The target was a phosphopantetheine-binding protein from Actinomycetes, and the starting design was a helical minibinder of 90 residues. All structures and binding outcomes here were predicted by computation, and none was measured.

Target sequence: MDTDQLLTELGDGSRESATETDTAGLDALRDRVAALLGEPAESIDYDDNLVDLGLDSIRLMSLVESTVAAGTTVSFAELSETPTVRSWHAVLQH

Starting design: NRRARTIFRFFKRDSENIEDIVDDLLEERGDPDRLRNLLDQELELLEEVVDNVDDPEEKRELEETRDEIEDSYEGGKDFVDEYKEERRRQ

Binder helix 1 set F10 among target V51, L55, D56, S57, L60, F76 and S80, with I7 and F11 packing nearby. R13 and D14 added hydrogen bonds, while R2 and R3 paired with target E81. Helix 2 lay against target D56, I58 and R59, and helix 3 covered target S57, I58, M61, S62, E65 and F76. Throughout, residues not labelled as the target's belong to the binder.

## Step 1: F10N

For F10N, the predicted outcome was a loss of affinity. The ring's broad packing shrank to a graze of target V51, suggesting that asparagine was too small and polar for this pocket.

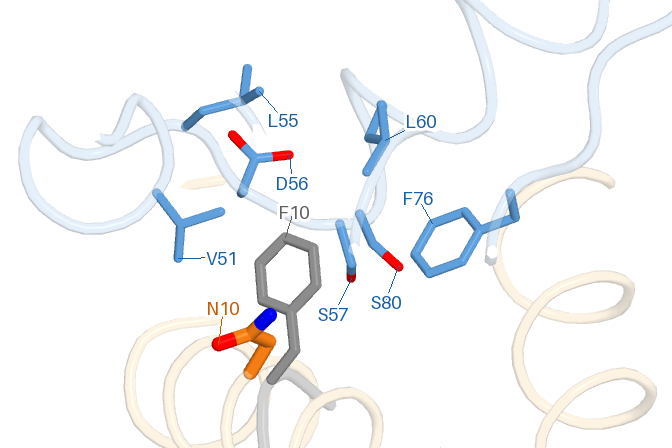
F10N, with the old side chain gray, the new one orange, and target residues including V51, L60 and F76 blue. Here and below, any dashes link polar atoms that lie close in one sampled model; the discussion ignores those that don't recur across predictions.

## Step 2: R3W/R13Y

Modelled binding after R3W/R13Y was weaker. W3 packed against target A77 and E81 but gave up the salt bridge, while Y13 lost arginine's hydrogen bonds to the target backbone at V51 and L55. Either loss could have mattered.

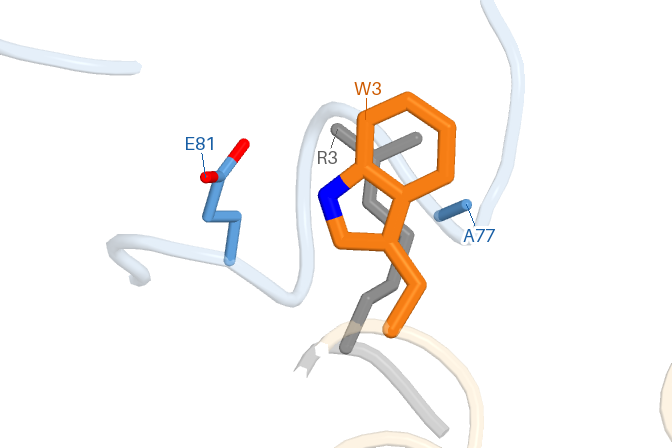
R3W beside target A77 and E81.

## Step 3: F11Y/R13F

F11Y/R13F was predicted to destabilize the complex greatly. F11 had rested on target S57 and F76, and R13 had held the target backbone. The variant could not be placed reliably, leaving no new contacts to interpret.

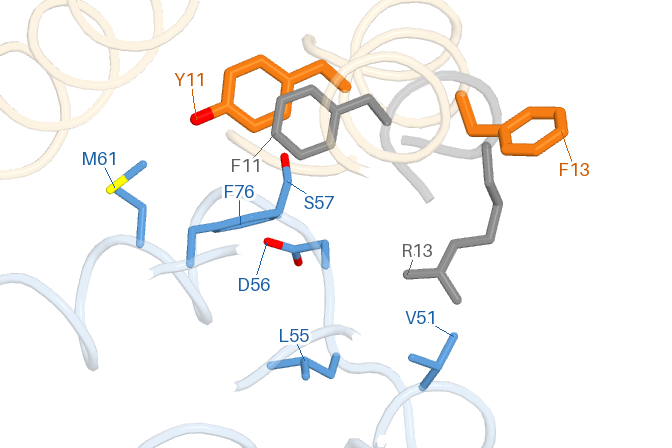
F11Y/R13F near target V51, L55, S57 and F76.

## Step 4: F11Y

The F11Y variant was expected to bind far less tightly than the running best. Tyrosine still met target S57 and F76, although I7 lost target A77. Burying a hydroxyl may have been costly, but the contacts did not explain so large a drop.

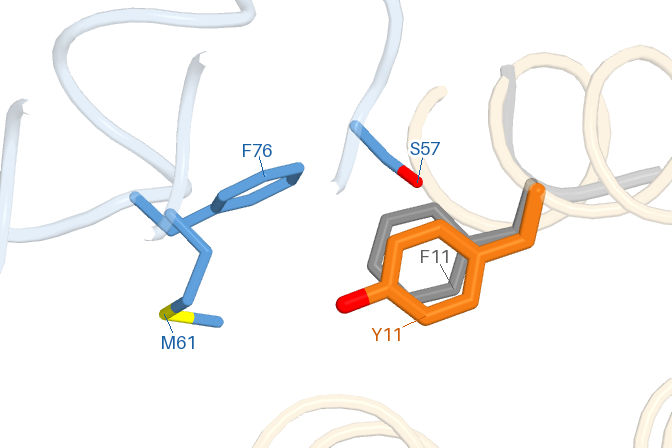
F11Y with target S57, M61 and F76.

## Step 5: R13H/I18M

Adding R13H/I18M made computed binding much weaker. M18 packed against target I58, which isoleucine had only brushed, but H13 lost the backbone hydrogen bonds and F10 slipped off target F76. The losses apparently outweighed the added packing.

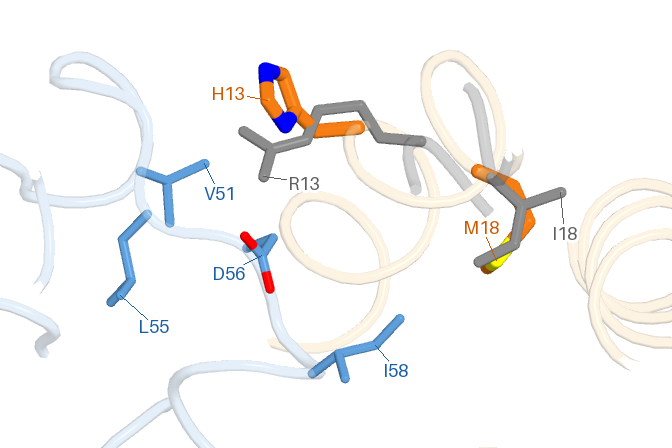
R13H/I18M near target V51, L55, D56 and I58.

## Step 6: D14N/E42D

The prediction for D14N/E42D was a large loss of affinity. N14 removed a like charge beside target D56 and kept its hydrogen bonds. The shorter D42 no longer reached target I58 or M61, making it the likelier cause, though it was not tested alone.

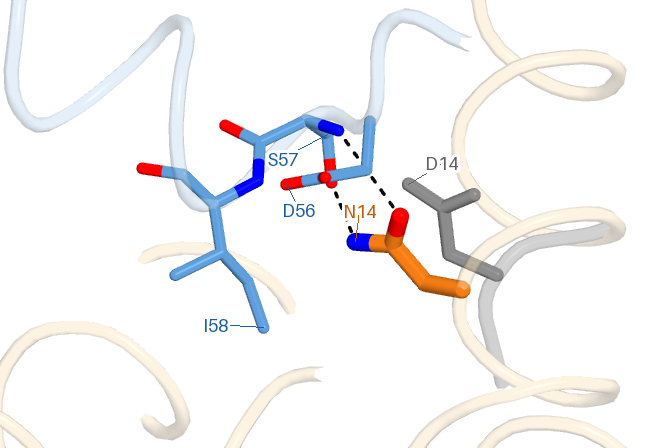
D14N beside target D56, S57 and I58.

## Step 7: R2N

Predicted binding after R2N was about the same, and the swap was not kept. The salt bridge to target E81 vanished, perhaps cheaply because R3 also paired with that glutamate.

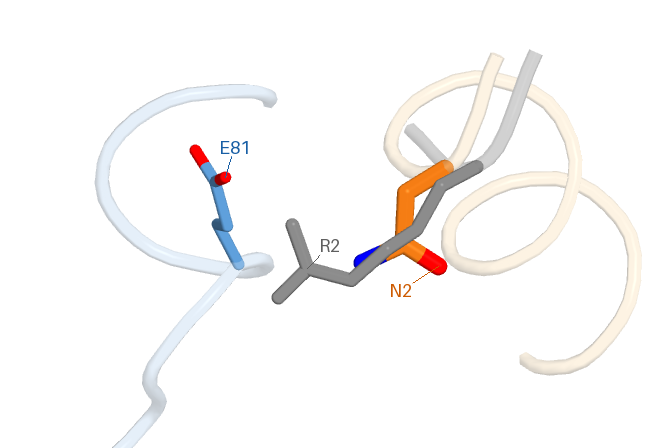
R2N and target E81.

## Step 8: L39P/E42D

L39P/E42D strongly destabilized the modelled complex. Both original residues had packed against target I58, and the variant gave no trustworthy binding geometry. Proline may have disrupted helix 3, but its effect could not be separated from that of E42D.

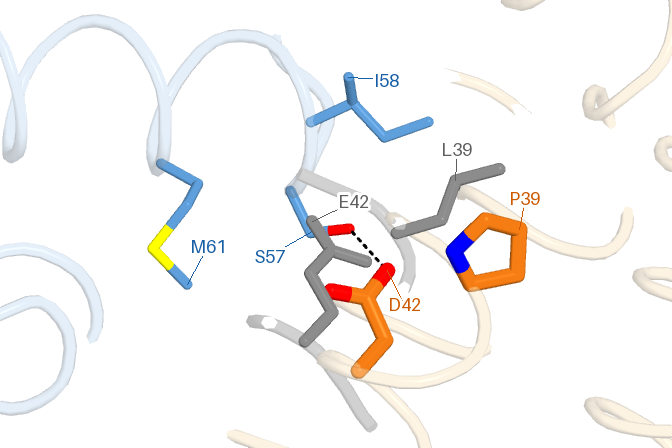
L39P/E42D with target S57, I58 and M61.

## Step 9: I7N/Q41V

The I7N/Q41V variant was predicted to bind much less tightly than the running best. N7 lost the packing on target A77 and only skimmed target F76 and S80. V41 traded a hydrogen bond to target E65 for contact with target M61. Both swaps plausibly spoiled a match in polarity.

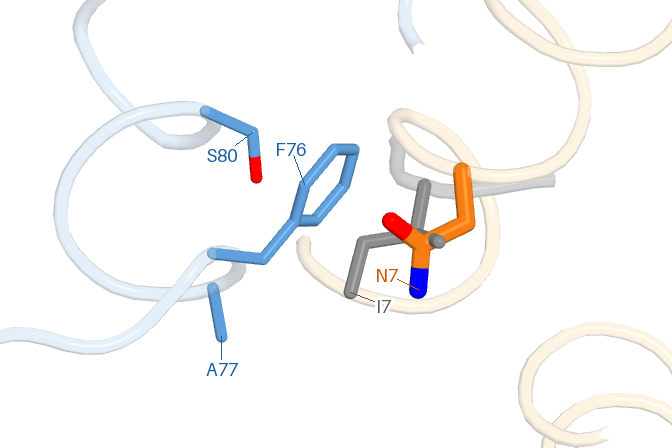
I7N near target F76, A77 and S80.

## Step 10: Q41R

Adding Q41R made little difference to computed binding, so Q41 stayed. Its hydrogen bond to target E65 became a salt bridge, whose attraction may have been offset by the cost of stripping water from the charges.

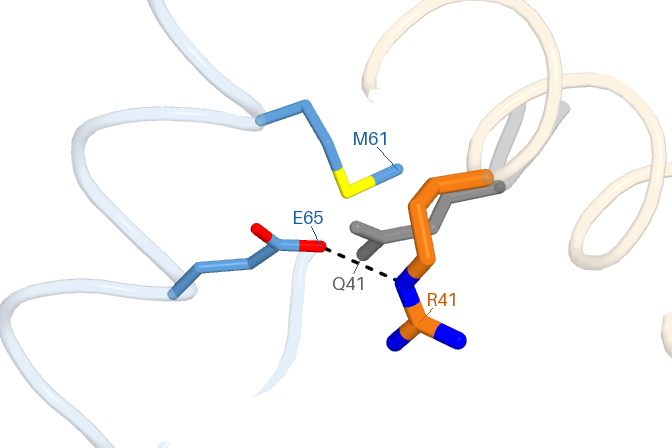
Q41R beside target M61 and E65.

## Step 11: I21F/L39M

For I21F/L39M, predicted affinity fell sharply. F21 kept contact with target D56 and reached target I58, while M39 nearly let go of that same isoleucine. The ring may have crowded the site, or methionine may have fitted less well than leucine.

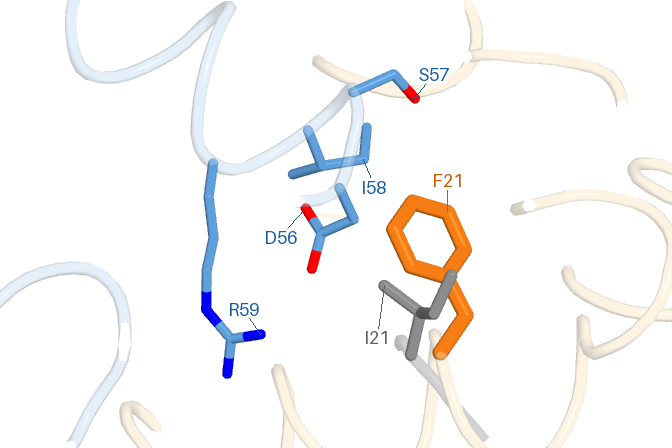
I21F with target D56, S57, I58 and R59.

## Step 12: F10A/L25E

Modelled binding after F10A/L25E was far weaker. Of the ring's partners, A10 retained only target V51. E25 exchanged packing on target I58 and R59 for a hydrogen bond to target S62, probably poor compensation for losing two hydrophobic anchors.

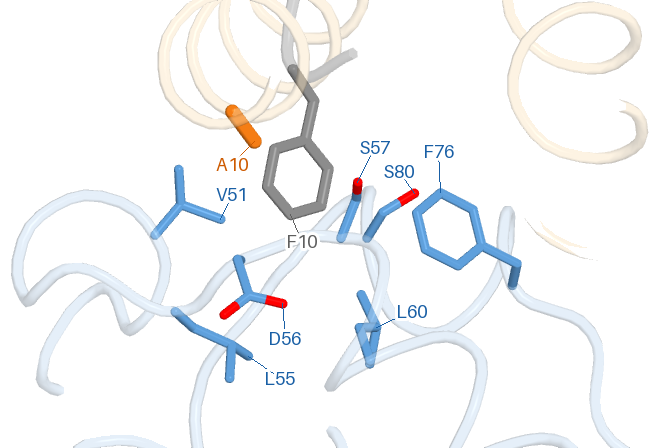
F10A amid target residues including V51, L60 and F76.

## Step 13: R13I

R13I was computed to destabilize the complex. Isoleucine's side chain cannot donate hydrogen bonds, and those to the target backbone at V51 and L55 disappeared. This single swap suggested that arginine's bonds mattered in their own right.

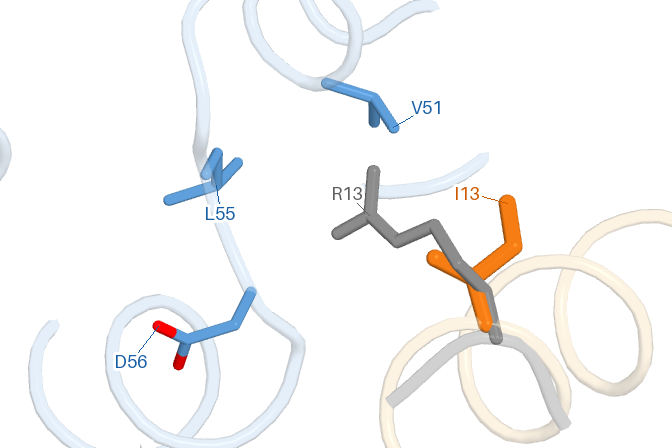
R13I near target V51, L55 and D56.

## Step 14: I21K

The I21K variant was expected to bind less tightly than the running best. Lysine kept the packing against target D56 and added a salt bridge to it, so the contacts alone did not explain the loss. The site may prefer a compact nonpolar group.

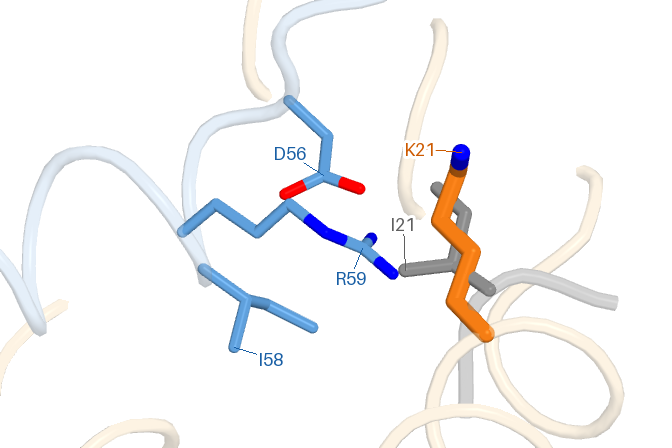
I21K beside target D56, I58 and R59.

## Step 15: I21S

Adding I21S made predicted binding much weaker. Serine scarcely reached target D56, whereas isoleucine and lysine had both packed against it, consistent with a need for hydrocarbon bulk. The starting design remained the running best.

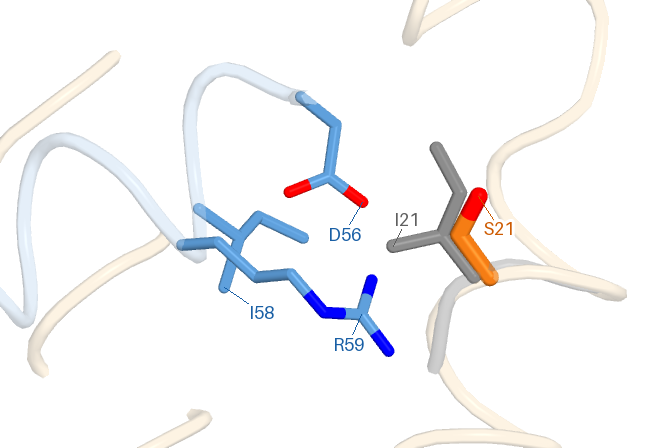
I21S with target D56, I58 and R59.

## Step 16: E42L

For E42L, the predicted outcome was a gain of affinity, and the variant became the running best. Leucine gave up glutamate's hydrogen bonds to target S57 and the backbone of target I58, but kept the packing on target S57, I58 and M61 and extended it to target F76. This largely hydrophobic patch probably penalized a buried carboxylate more than its hydrogen bonds repaid.

Nearby, Y73 gained a hydrogen bond to target S57, while F10 lost contact with target F76. The Y73 bond had also appeared in losing variants, so it was unlikely to explain the gain alone.

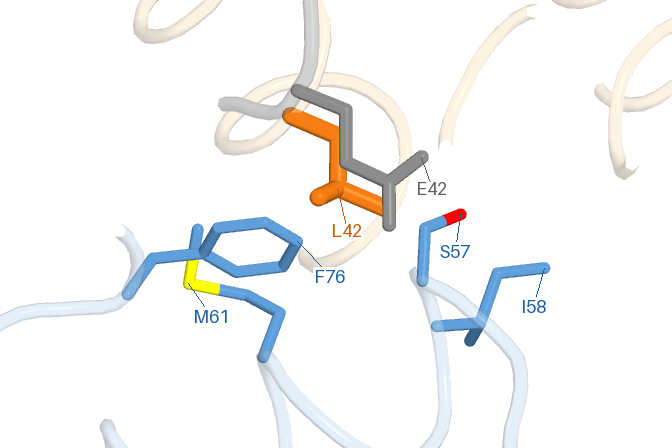
E42L among target S57, I58, M61 and F76.

## Step 17: F10M/E28Q

Computed binding after F10M/E28Q was stronger, and both swaps joined E42L in the running best. M10 held target V51, S57 and L60, released target L55, D56 and S80, and recovered target F76. Unlike asparagine or alanine, methionine may have been long and hydrophobic enough to span the pocket.

Q28 lost the salt bridge to target R59, but D24 took it over. Neither swap was tried alone, so the gain belonged to the pair.

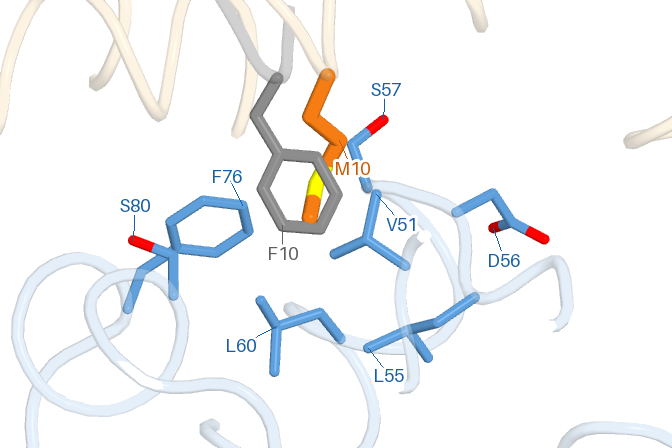
F10M amid target residues including V51, S57, L60 and F76.

## Step 18: Q41R

Q41R, tried on the new running best, left the predicted stability of the complex about unchanged and was dropped. Arginine replaced the hydrogen bond to target E65 with a salt bridge and lost glutamine's packing on target M61, apparently an even trade.

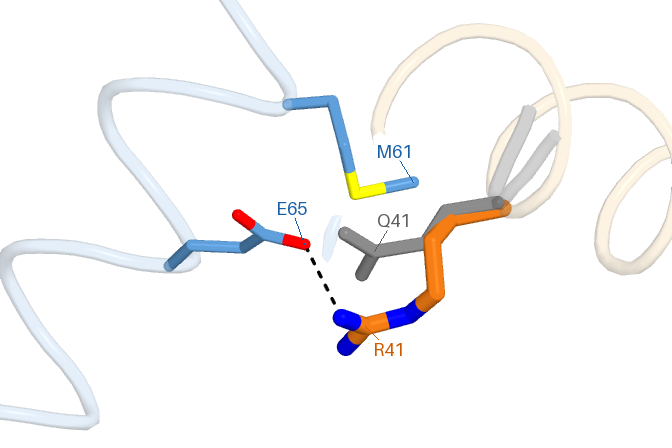
Q41R with target M61 and E65.

## Step 19: R9N/N37R

The R9N/N37R variant was expected to bind about as well as the running best and was not kept. Position 9 had no lasting target contact in either form. R37 gained a salt bridge to target E65 as Q41 lost its hydrogen bond there, suggesting that one partner had replaced another.

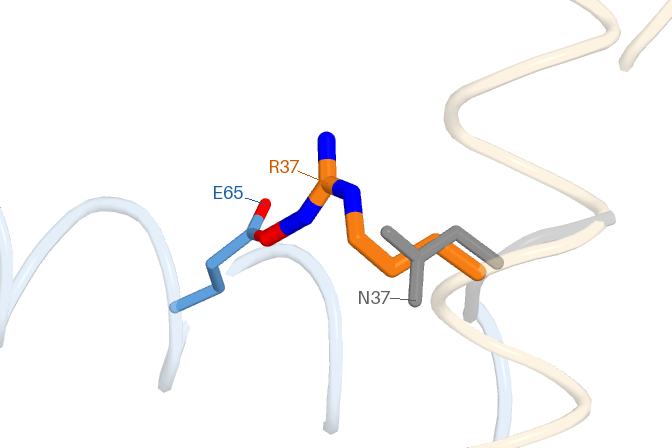
N37R and target E65.

## The final design

The best design was that of step 17, carrying F10M/E28Q/E42L. It was predicted to bind far better than the start, with a confidently modelled interface.

Final design: NRRARTIFRMFKRDSENIEDIVDDLLEQRGDPDRLRNLLDQLLELLEEVVDNVDDPEEKRELEETRDEIEDSYEGGKDFVDEYKEERRRQ

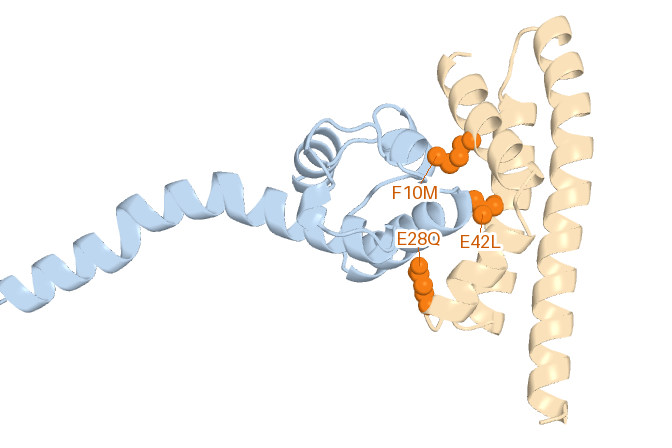
The whole final complex, with the target pale blue, the binder pale orange and the F10M/E28Q/E42L side chains as orange spheres.

## What this target wants

The predictions favored hydrophobic coverage of target V51, I58, L60, M61 and F76. That meant leucine over an acid at binder position 42, a sizeable nonpolar residue at 10 (methionine, alongside Q28, did best), and phenylalanine over tyrosine at 11. Isoleucine was preferred at 21, even beside target D56. I7, L25 and L39 also appeared worth keeping, though they were changed only in pairs.

Among polar contacts, the predictions favored R13 for its hydrogen bonds to the target backbone, and the best design retained D14 against target S57 and R34 against target S62 and E65. R2 was dispensable, glutamine and arginine served about equally at 41, and new salt bridges to target E65 brought no clear gain. The models argued against small side chains at 10 or 21, lysine at 21 and any tested replacement of R13, and, less certainly, against proline within helix 3.